Designing a minibinder against an Anatilimnocola protein

The target was a carboxypeptidase regulatory-like domain-containing protein from Anatilimnocola, possibly a single domain of it. The site consisted mostly of loops, with a short helical stretch and the end of the chain, and the binder was helical and 84 residues long. All structures and binding effects here are model predictions, and experiments might show otherwise.

Target sequence: MHRSIHSGRLGWFALACISGLAGCSSDVHPVEGLVVWKDNQQPASELAGSLIQFELPDLDMSSRGQIKADGSFQLTTHQQNDGAPLGEHIVLIIEVGRQSINGGSQLAPGKIDTRYASPRTTDLKVTVTPGKNQPQLEVERFKL

Starting binder: MEEVRKLAKKLIKKLREQKEASFDLKVNSIGNFINMLAEKFPDFGKAKEEAFKTLEREAKKEDKNLVKVVEKGRKYVEQVLANQ

Folding the sequences together gives this model.
Amino acid sequence: MHRSIHSGRLGWFALACISGLAGCSSDVHPVEGLVVWKDNQQPASELAGSLIQFELPDLDMSSRGQIKADGSFQLTTHQQNDGAPLGEHIVLIIEVGRQSINGGSQLAPGKIDTRYASPRTTDLKVTVTPGKNQPQLEVERFKL
Amino acid sequence: MEEVRKLAKKLIKKLREQKEASFDLKVNSIGNFINMLAEKFPDFGKAKEEAFKTLEREAKKEDKNLVKVVEKGRKYVEQVLANQ
Repeated sequence: MHRSIHSGRLGWFALACISGLAGCSSDVHPVEGLVVWKDNQQPASELAGSLIQFELPDLDMSSRGQIKADGSFQLTTHQQNDGAPLGEHIVLIIEVGRQSINGGSQLAPGKIDTRYASPRTTDLKVTVTPGKNQPQLEVERFKL
Repeated sequence: MEEVRKLAKKLIKKLREQKEASFDLKVNSIGNFINMLAEKFPDFGKAKEEAFKTLEREAKKEDKNLVKVVEKGRKYVEQVLANQ
């Protein structure tokens, strides 16, 4: 009779404790989004390589990714492509090749409205919820 | 030249309406505008000068901060062009 076999599952309890530590890493949720042009709903392929950043108001934490050639992006907060915290984020887009205007570097002309480059002027928002998030962000071209 | 003036007036209106935009963000918008003119107008040098003449005139009607934005915008554009 081996009551100890079921008691021997104390080692299995140790494995369950390890599983509990994995739960602590889930303060973020996957974000796999798409950036499209508002005027034609096509992927914003021209923004490939640009930084996209999600920020929560009043938190000292941001989530970042690069826009790919197909307009898609994935966010990283702690570990590659782990996503972003729950809540309503403001969204910034920093175009590749942009430099300080105080001189010294080659500046590539921007393709999108300049408001997306600052937390004070961006109107992009995404609410991150539990589970996988697949937001679609509409951006406007630079226009007058 | 009438179209250039119309576009420059639209830019001043846009810059005025961007109350939360930083000084540097507004200067970047001038750079993007001038690049748009380079793509649309065969005589870019003439279009650029007409644009800045109009921007400078219209900014004076608004406020001193927009005058400074336009002044920096001209210097920025000239610096970029000189580095090419």

Each candidate was made from, and compared with, the best design so far, called the template.

1. Binder Leu11 was changed to Val and Gln84 to Ser, and predicted affinity fell. No reliable pose emerged. In the template, Leu11 of helix 1 rested against target Leu144, while the terminal Gln84 only grazed target Gln106. The shorter valine may have fallen short of its hydrophobic partner.

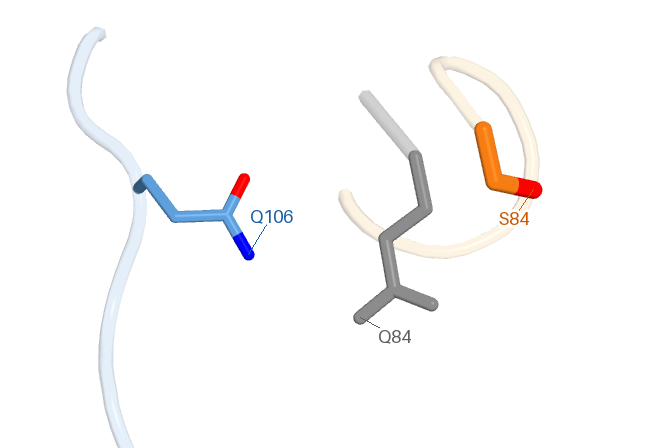
Gln84 to Ser near target Gln106, overlaid on the template's pose, with the old side chain gray, the new one orange and target residues blue. Here and below, any dashes link polar atoms that lie close in one sampled model; the text counts only contacts that most of the models share.

2. With Leu11 to Val, Asn28 to Asp, Tyr76 to Ser and Gln84 to Glu, predicted affinity dropped. The binder could not be placed with confidence. Asn28 and Gln84 had made only marginal contact, but Tyr76 of helix 4 had covered target Ile101 and Leu107. Shrinking both Tyr76 and Leu11 plausibly removed too much nonpolar surface.

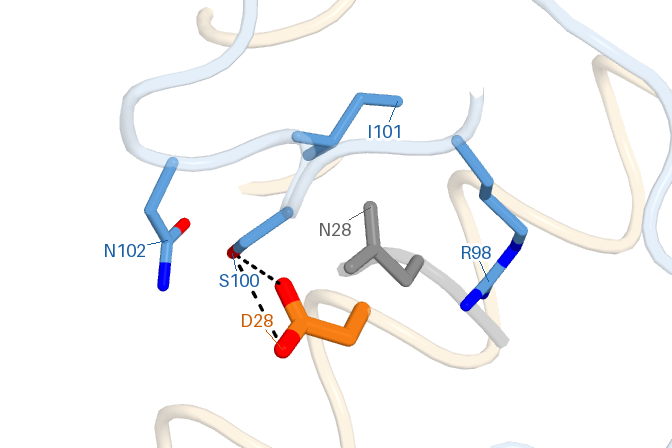
Asn28 to Asp, with target Arg98, Ser100, Ile101 and Asn102.

3. Gln18 to Arg, paired with Lys72 to Glu, lowered predicted affinity. The old side chains had only brushed target Thr114 and Ile101, respectively, so their contacts did not explain why the pose became uncertain.

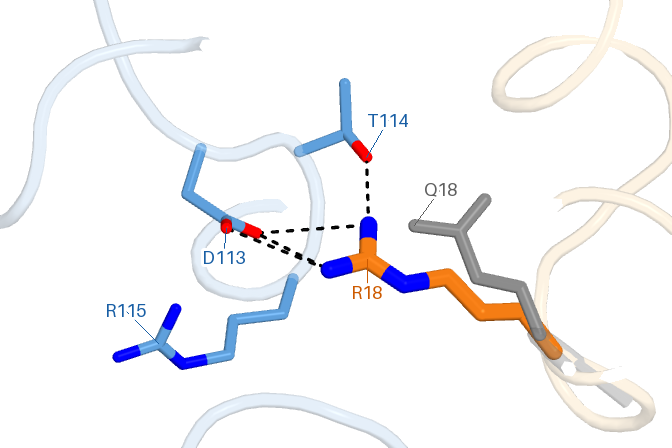
Gln18 to Arg, with target Asp113, Thr114 and Arg115.

4. For Leu11 to Met and Ser29 to Gln, predicted affinity fell. Ser29 of helix 2 had hydrogen-bonded to target Thr114, and the longer glutamine may not have fitted that spacing. Without a dependable pose, neither mutation could be singled out.

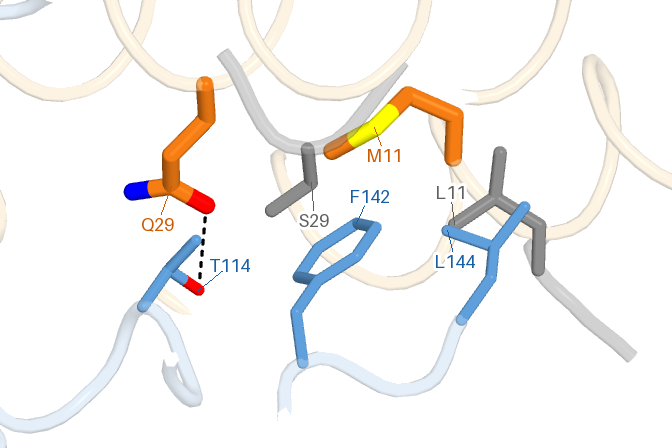
Ser29 to Gln and Leu11 to Met, with target Thr114, Phe142 and Leu144.

5. Asn28 to Tyr and Tyr76 to Phe raised predicted affinity, and this candidate became the template. The pose shifted. Where Asn28 had skimmed target Arg98 and Ile101, Tyr28 lay against Glu95 and Thr114 and hydrogen-bonded to Glu95, including its backbone. Phe76 left target Ile101 and Leu107 for Pro109, and binder Asn32 traded its hydrogen bond to Arg98 for one to the Ile112 backbone. Tyrosine's reach and hydroxyl probably helped, although the mutations were not separated.

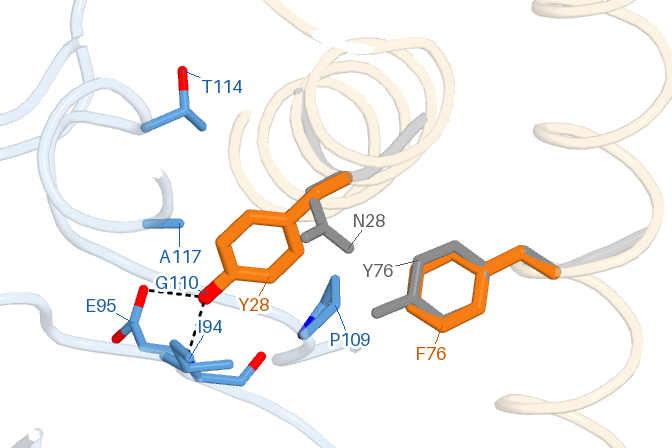
Asn28 to Tyr and Tyr76 to Phe near target Glu95, Pro109 and Thr114, with the old binder overlaid on the new pose.

6. Next came Leu11 to Met, Ala21 to Tyr, Lys75 to Glu and Val80 to Leu. Predicted affinity rose, and all were kept. Loop residue Ala21 had scarcely reached target Thr121, whereas Tyr21 covered Thr114, Arg115 and Thr121 and hydrogen-bonded to the Arg115 backbone. In helix 4, Val80 had met target Gln99 and Leu107, while Leu80 spanned Leu107, Ala108 and Pro109. Met11 retained Leu144, and position 75 had no lasting contact. Added packing may have outweighed the loss of Ser29's hydrogen bond.

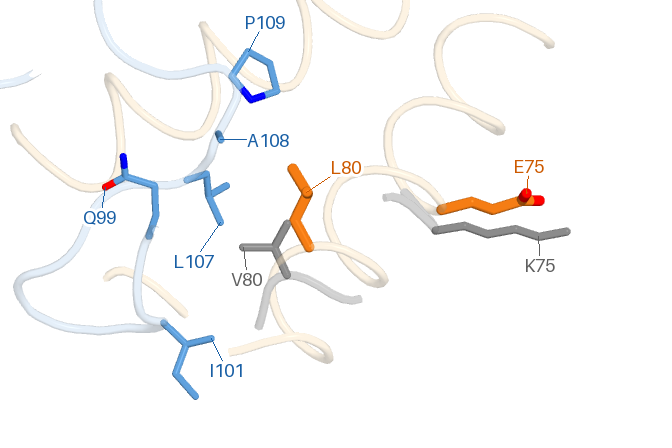
Val80 to Leu and Lys75 to Glu, with target Leu107, Ala108 and Pro109.

7. After Gln18 to Lys and Met36 to Leu, predicted affinity climbed, giving a new template. Position 18 had no stable contact either way. In helix 2, Met36 had touched target Phe142 and Leu144, and Leu36 kept only Phe142. Binder Ser29 regained its bond to Thr114, while Tyr21 lost Arg115. These exchanges did not clearly explain the gain.

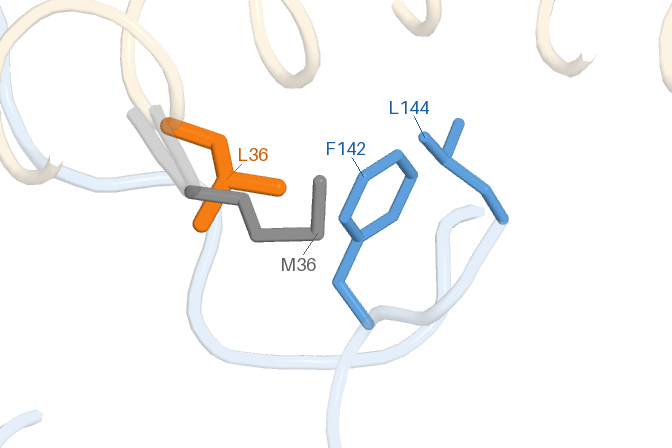
Met36 to Leu, with target Phe142 and Leu144.

8. Phe33 to Tyr with Leu36 to His brought a large fall in predicted affinity. The partners were unchanged, target Leu144 for position 33 and Phe142 for position 36. Both new side chains were more polar, so the likely cost was burying polar groups against a hydrophobic patch.

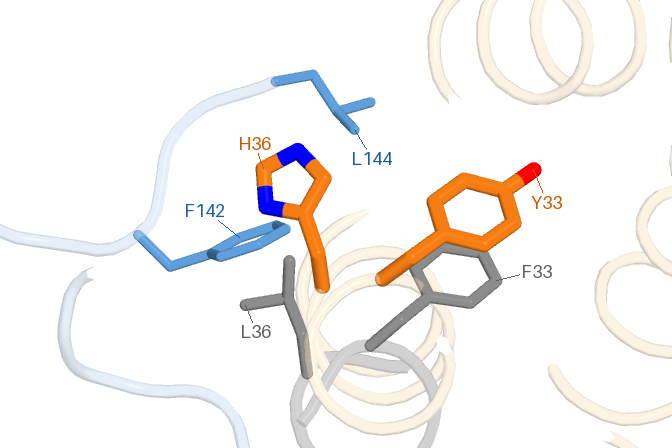
Phe33 to Tyr and Leu36 to His, with target Phe142 and Leu144.

9. When Tyr21 went to Arg and Ser29 to Glu, predicted affinity fell sharply. No trustworthy pose remained. Both old residues had leaned on target Thr114, with Ser29 hydrogen-bonding to it and Tyr21 also reaching Thr121. Long, charged side chains may have suited this snug, uncharged spot poorly.

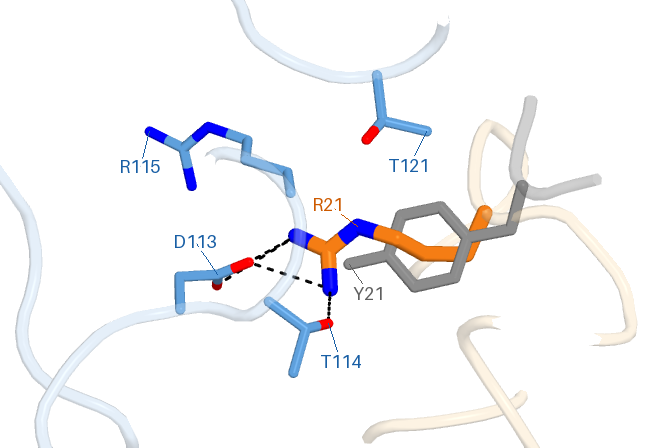
Tyr21 to Arg, with target Asp113, Thr114, Arg115 and Thr121.

10. Leu25 to Val and Glu39 to Lys sent predicted affinity far down. The pose was unresolved. Leu25 of helix 2 had nestled among target Thr114, Ala117, Ser118 and Thr121, a space valine might underfill. Glu39 had formed a salt bridge with target Lys111, which a lysine would be expected to repel.

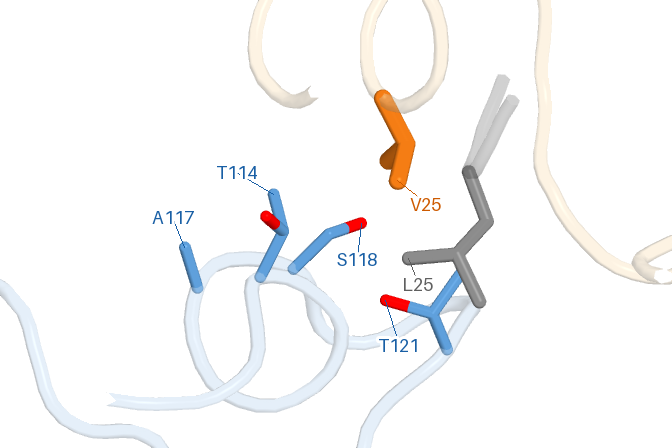
Leu25 to Val, with target Thr114, Ala117, Ser118 and Thr121.

11. With Leu25 to Tyr and Gln84 to Ser, predicted affinity dropped steeply. There was no convincing pose. Tyrosine may have crowded the space that leucine filled, but Gln84 by now hydrogen-bonded to the backbone of target Gln106, so shortening it could also have mattered.

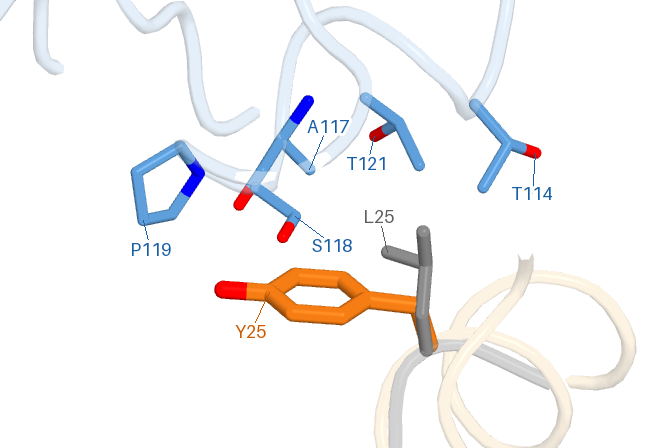
Leu25 to Tyr among target Thr114, Ala117, Ser118 and Thr121, overlaid on the template's pose.

12. Phe44 to Asp and Gly45 to Glu lifted predicted affinity, and both entered the template. Neither position held a steady target contact before or after. Elsewhere, binder Met11 gained target Phe142 and Asn32 bonded to the Gly110 backbone, while Asn35 and Leu81 lost Leu107. The effect was presumably indirect, perhaps because acidic residues stabilize the start of helix 3.

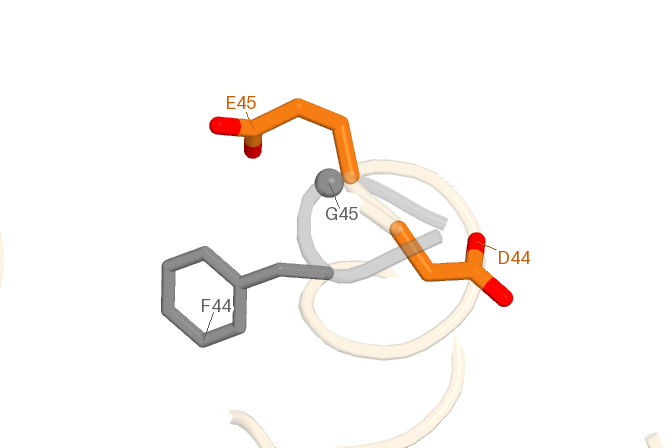
Phe44 to Asp and Gly45 to Glu, with the old binder overlaid on the new pose and no target residue near enough to draw.

13. Under Tyr21 to Met and Phe33 to His, predicted affinity plunged. The binder had no credible placement. Tyr21 had covered target Thr114 and Thr121, and Phe33 had covered Phe142 and Leu144. Losing the broad ring at 21, adding polarity at 33, or both could have been responsible.

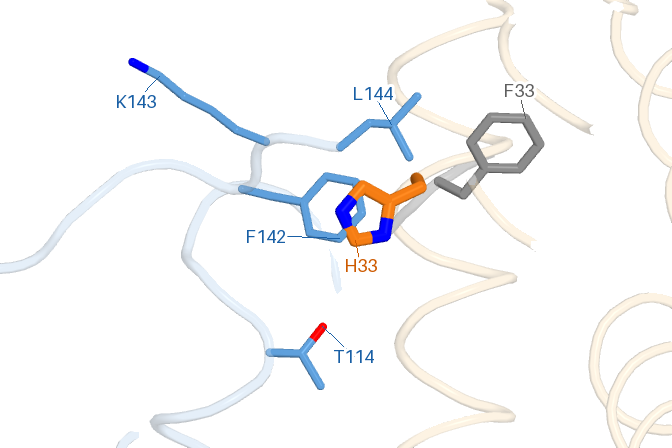
Phe33 to His near target Thr114, Phe142, Lys143 and Leu144, overlaid on the template's pose.

14. Reverting Tyr28 to Asn and Leu36 to Met cut predicted affinity greatly. Tyr28 had bonded to the target's Glu95 backbone and, in this template, lay against Leu107, Pro109 and Ala117. Asn28 merely grazed Arg98 and Ile101, and binder Phe76 lost Pro109. Since Met36 touched Phe142 and Leu144 just as Leu36 now did, the missing tyrosine was the likelier cause.

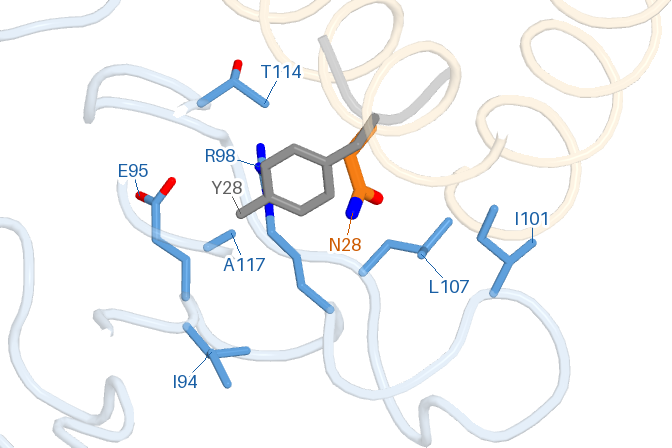
Tyr28 to Asn, with target Glu95, Arg98, Ile101, Leu107 and Ala117.

15. Gly31 to Asp and Asn83 to Met were followed by a steep fall in predicted affinity. Gly31 of helix 2 had hardly touched target Pro109, and Asp31 formed a salt bridge with Arg98. Met83, at the end of helix 4, lost the packing and hydrogen bond that Asn83 had made with target Gln106. The pose moved, separating Tyr28 from Pro109 and Asn32 from the Gly110 backbone. The salt bridge apparently could not compensate.

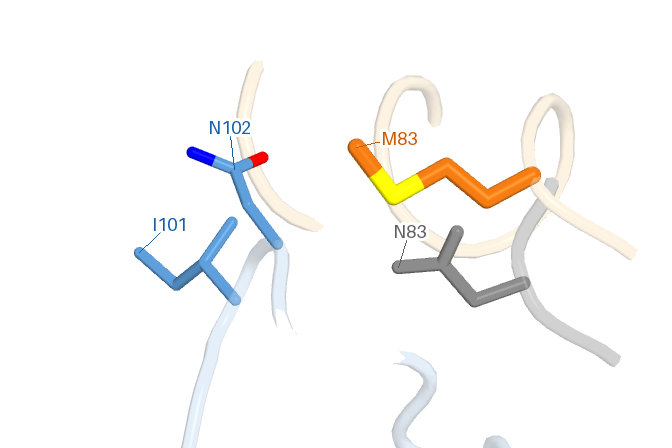
Asn83 to Met near target Ile101 and Asn102, with the old binder overlaid on the new pose.

16. With Leu7 to Trp and Asn32 to Ile, predicted affinity fell a long way. Trp7 in helix 1 kept leucine's contact with target Leu144. Ile32 sat against target Gly110, Thr114 and Phe142, but could not reproduce asparagine's hydrogen bonds to Thr114 and the Gly110 backbone. The pose shifted, and binder Asn35 also lost its bond to Gly110. Covering polar groups without pairing them may have been costly.

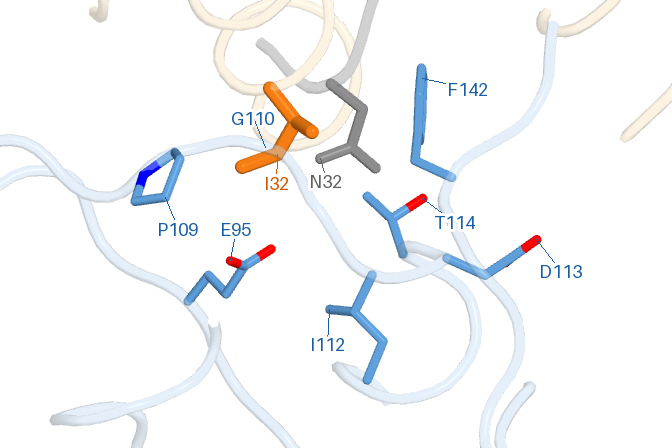
Asn32 to Ile, with target Gly110, Thr114 and Phe142.

17. Tyr28 to Phe, together with Asn35 to Leu, lowered predicted affinity heavily. No reliable pose was found. Both mutations removed groups that had hydrogen-bonded to the target backbone, Tyr28 at Glu95 and Asn35 at Gly110. Nonpolar bulk alone seemed insufficient at one or both positions.

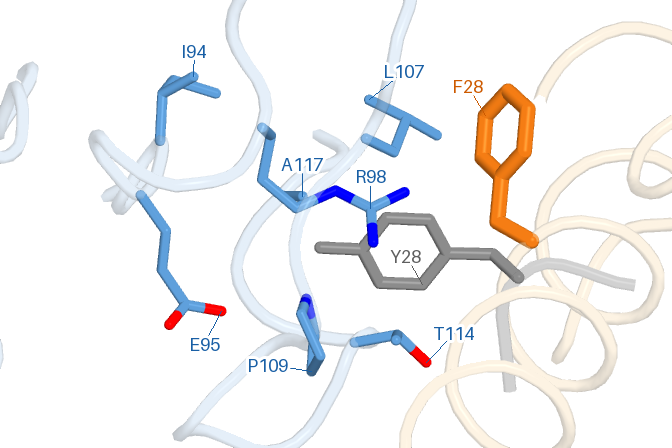
Tyr28 to Phe, with target Glu95, Leu107, Pro109 and Ala117.

Candidate 12 was the best overall, with a confidently modelled interface and predicted affinity far above that of the start. It carried the mutations of candidates 5, 6, 7 and 12.

Final binder: MEEVRKLAKKMIKKLREKKEYSFDLKVYSIGNFINLLAEKFPDDEKAKEEAFKTLEREAKKEDKNLVKVVEKGREFVEQLLANQ

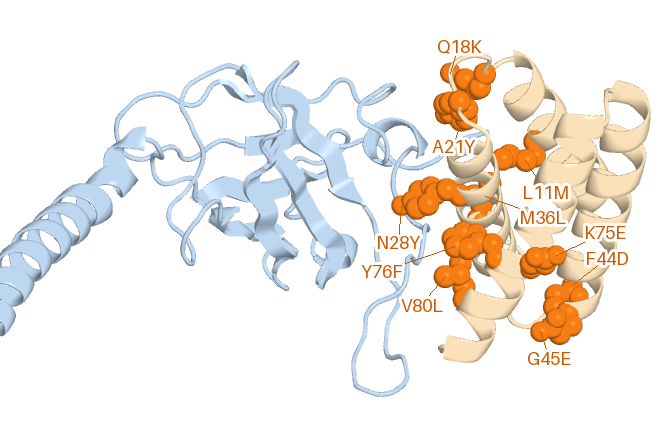
The final complex, with the target pale blue, the binder pale orange and side chains that differ from the start as orange spheres.

Because mutations always came in groups, the preferences at single positions remained inferences. The predictions favored hydrophobic binder residues, Leu7, Met11, Phe33 and Leu36, around target Phe142 and Leu144, with Lys14 bonding to the Lys143 backbone. Around target Thr114, they favored a broad ring at 21, a medium-sized leucine at 25 and a small serine at 29. Phe76 and Leu80 supplied nonpolar cover for the target's Leu107 to Pro109 loop.

The predictions also favored hydrogen-bonding side chains: Tyr28 for the Glu95 backbone, Asn32 and Asn35 for the Gly110 backbone, and Asn83 for Gln106. Away from the interface, they preferred the acidic pair at 44 and 45. They argued against polar rings at 33 and 36, resizing Leu25, lengthening Ser29, placing a positive charge opposite target Lys111, and trading hydrogen bonds for purely nonpolar contact.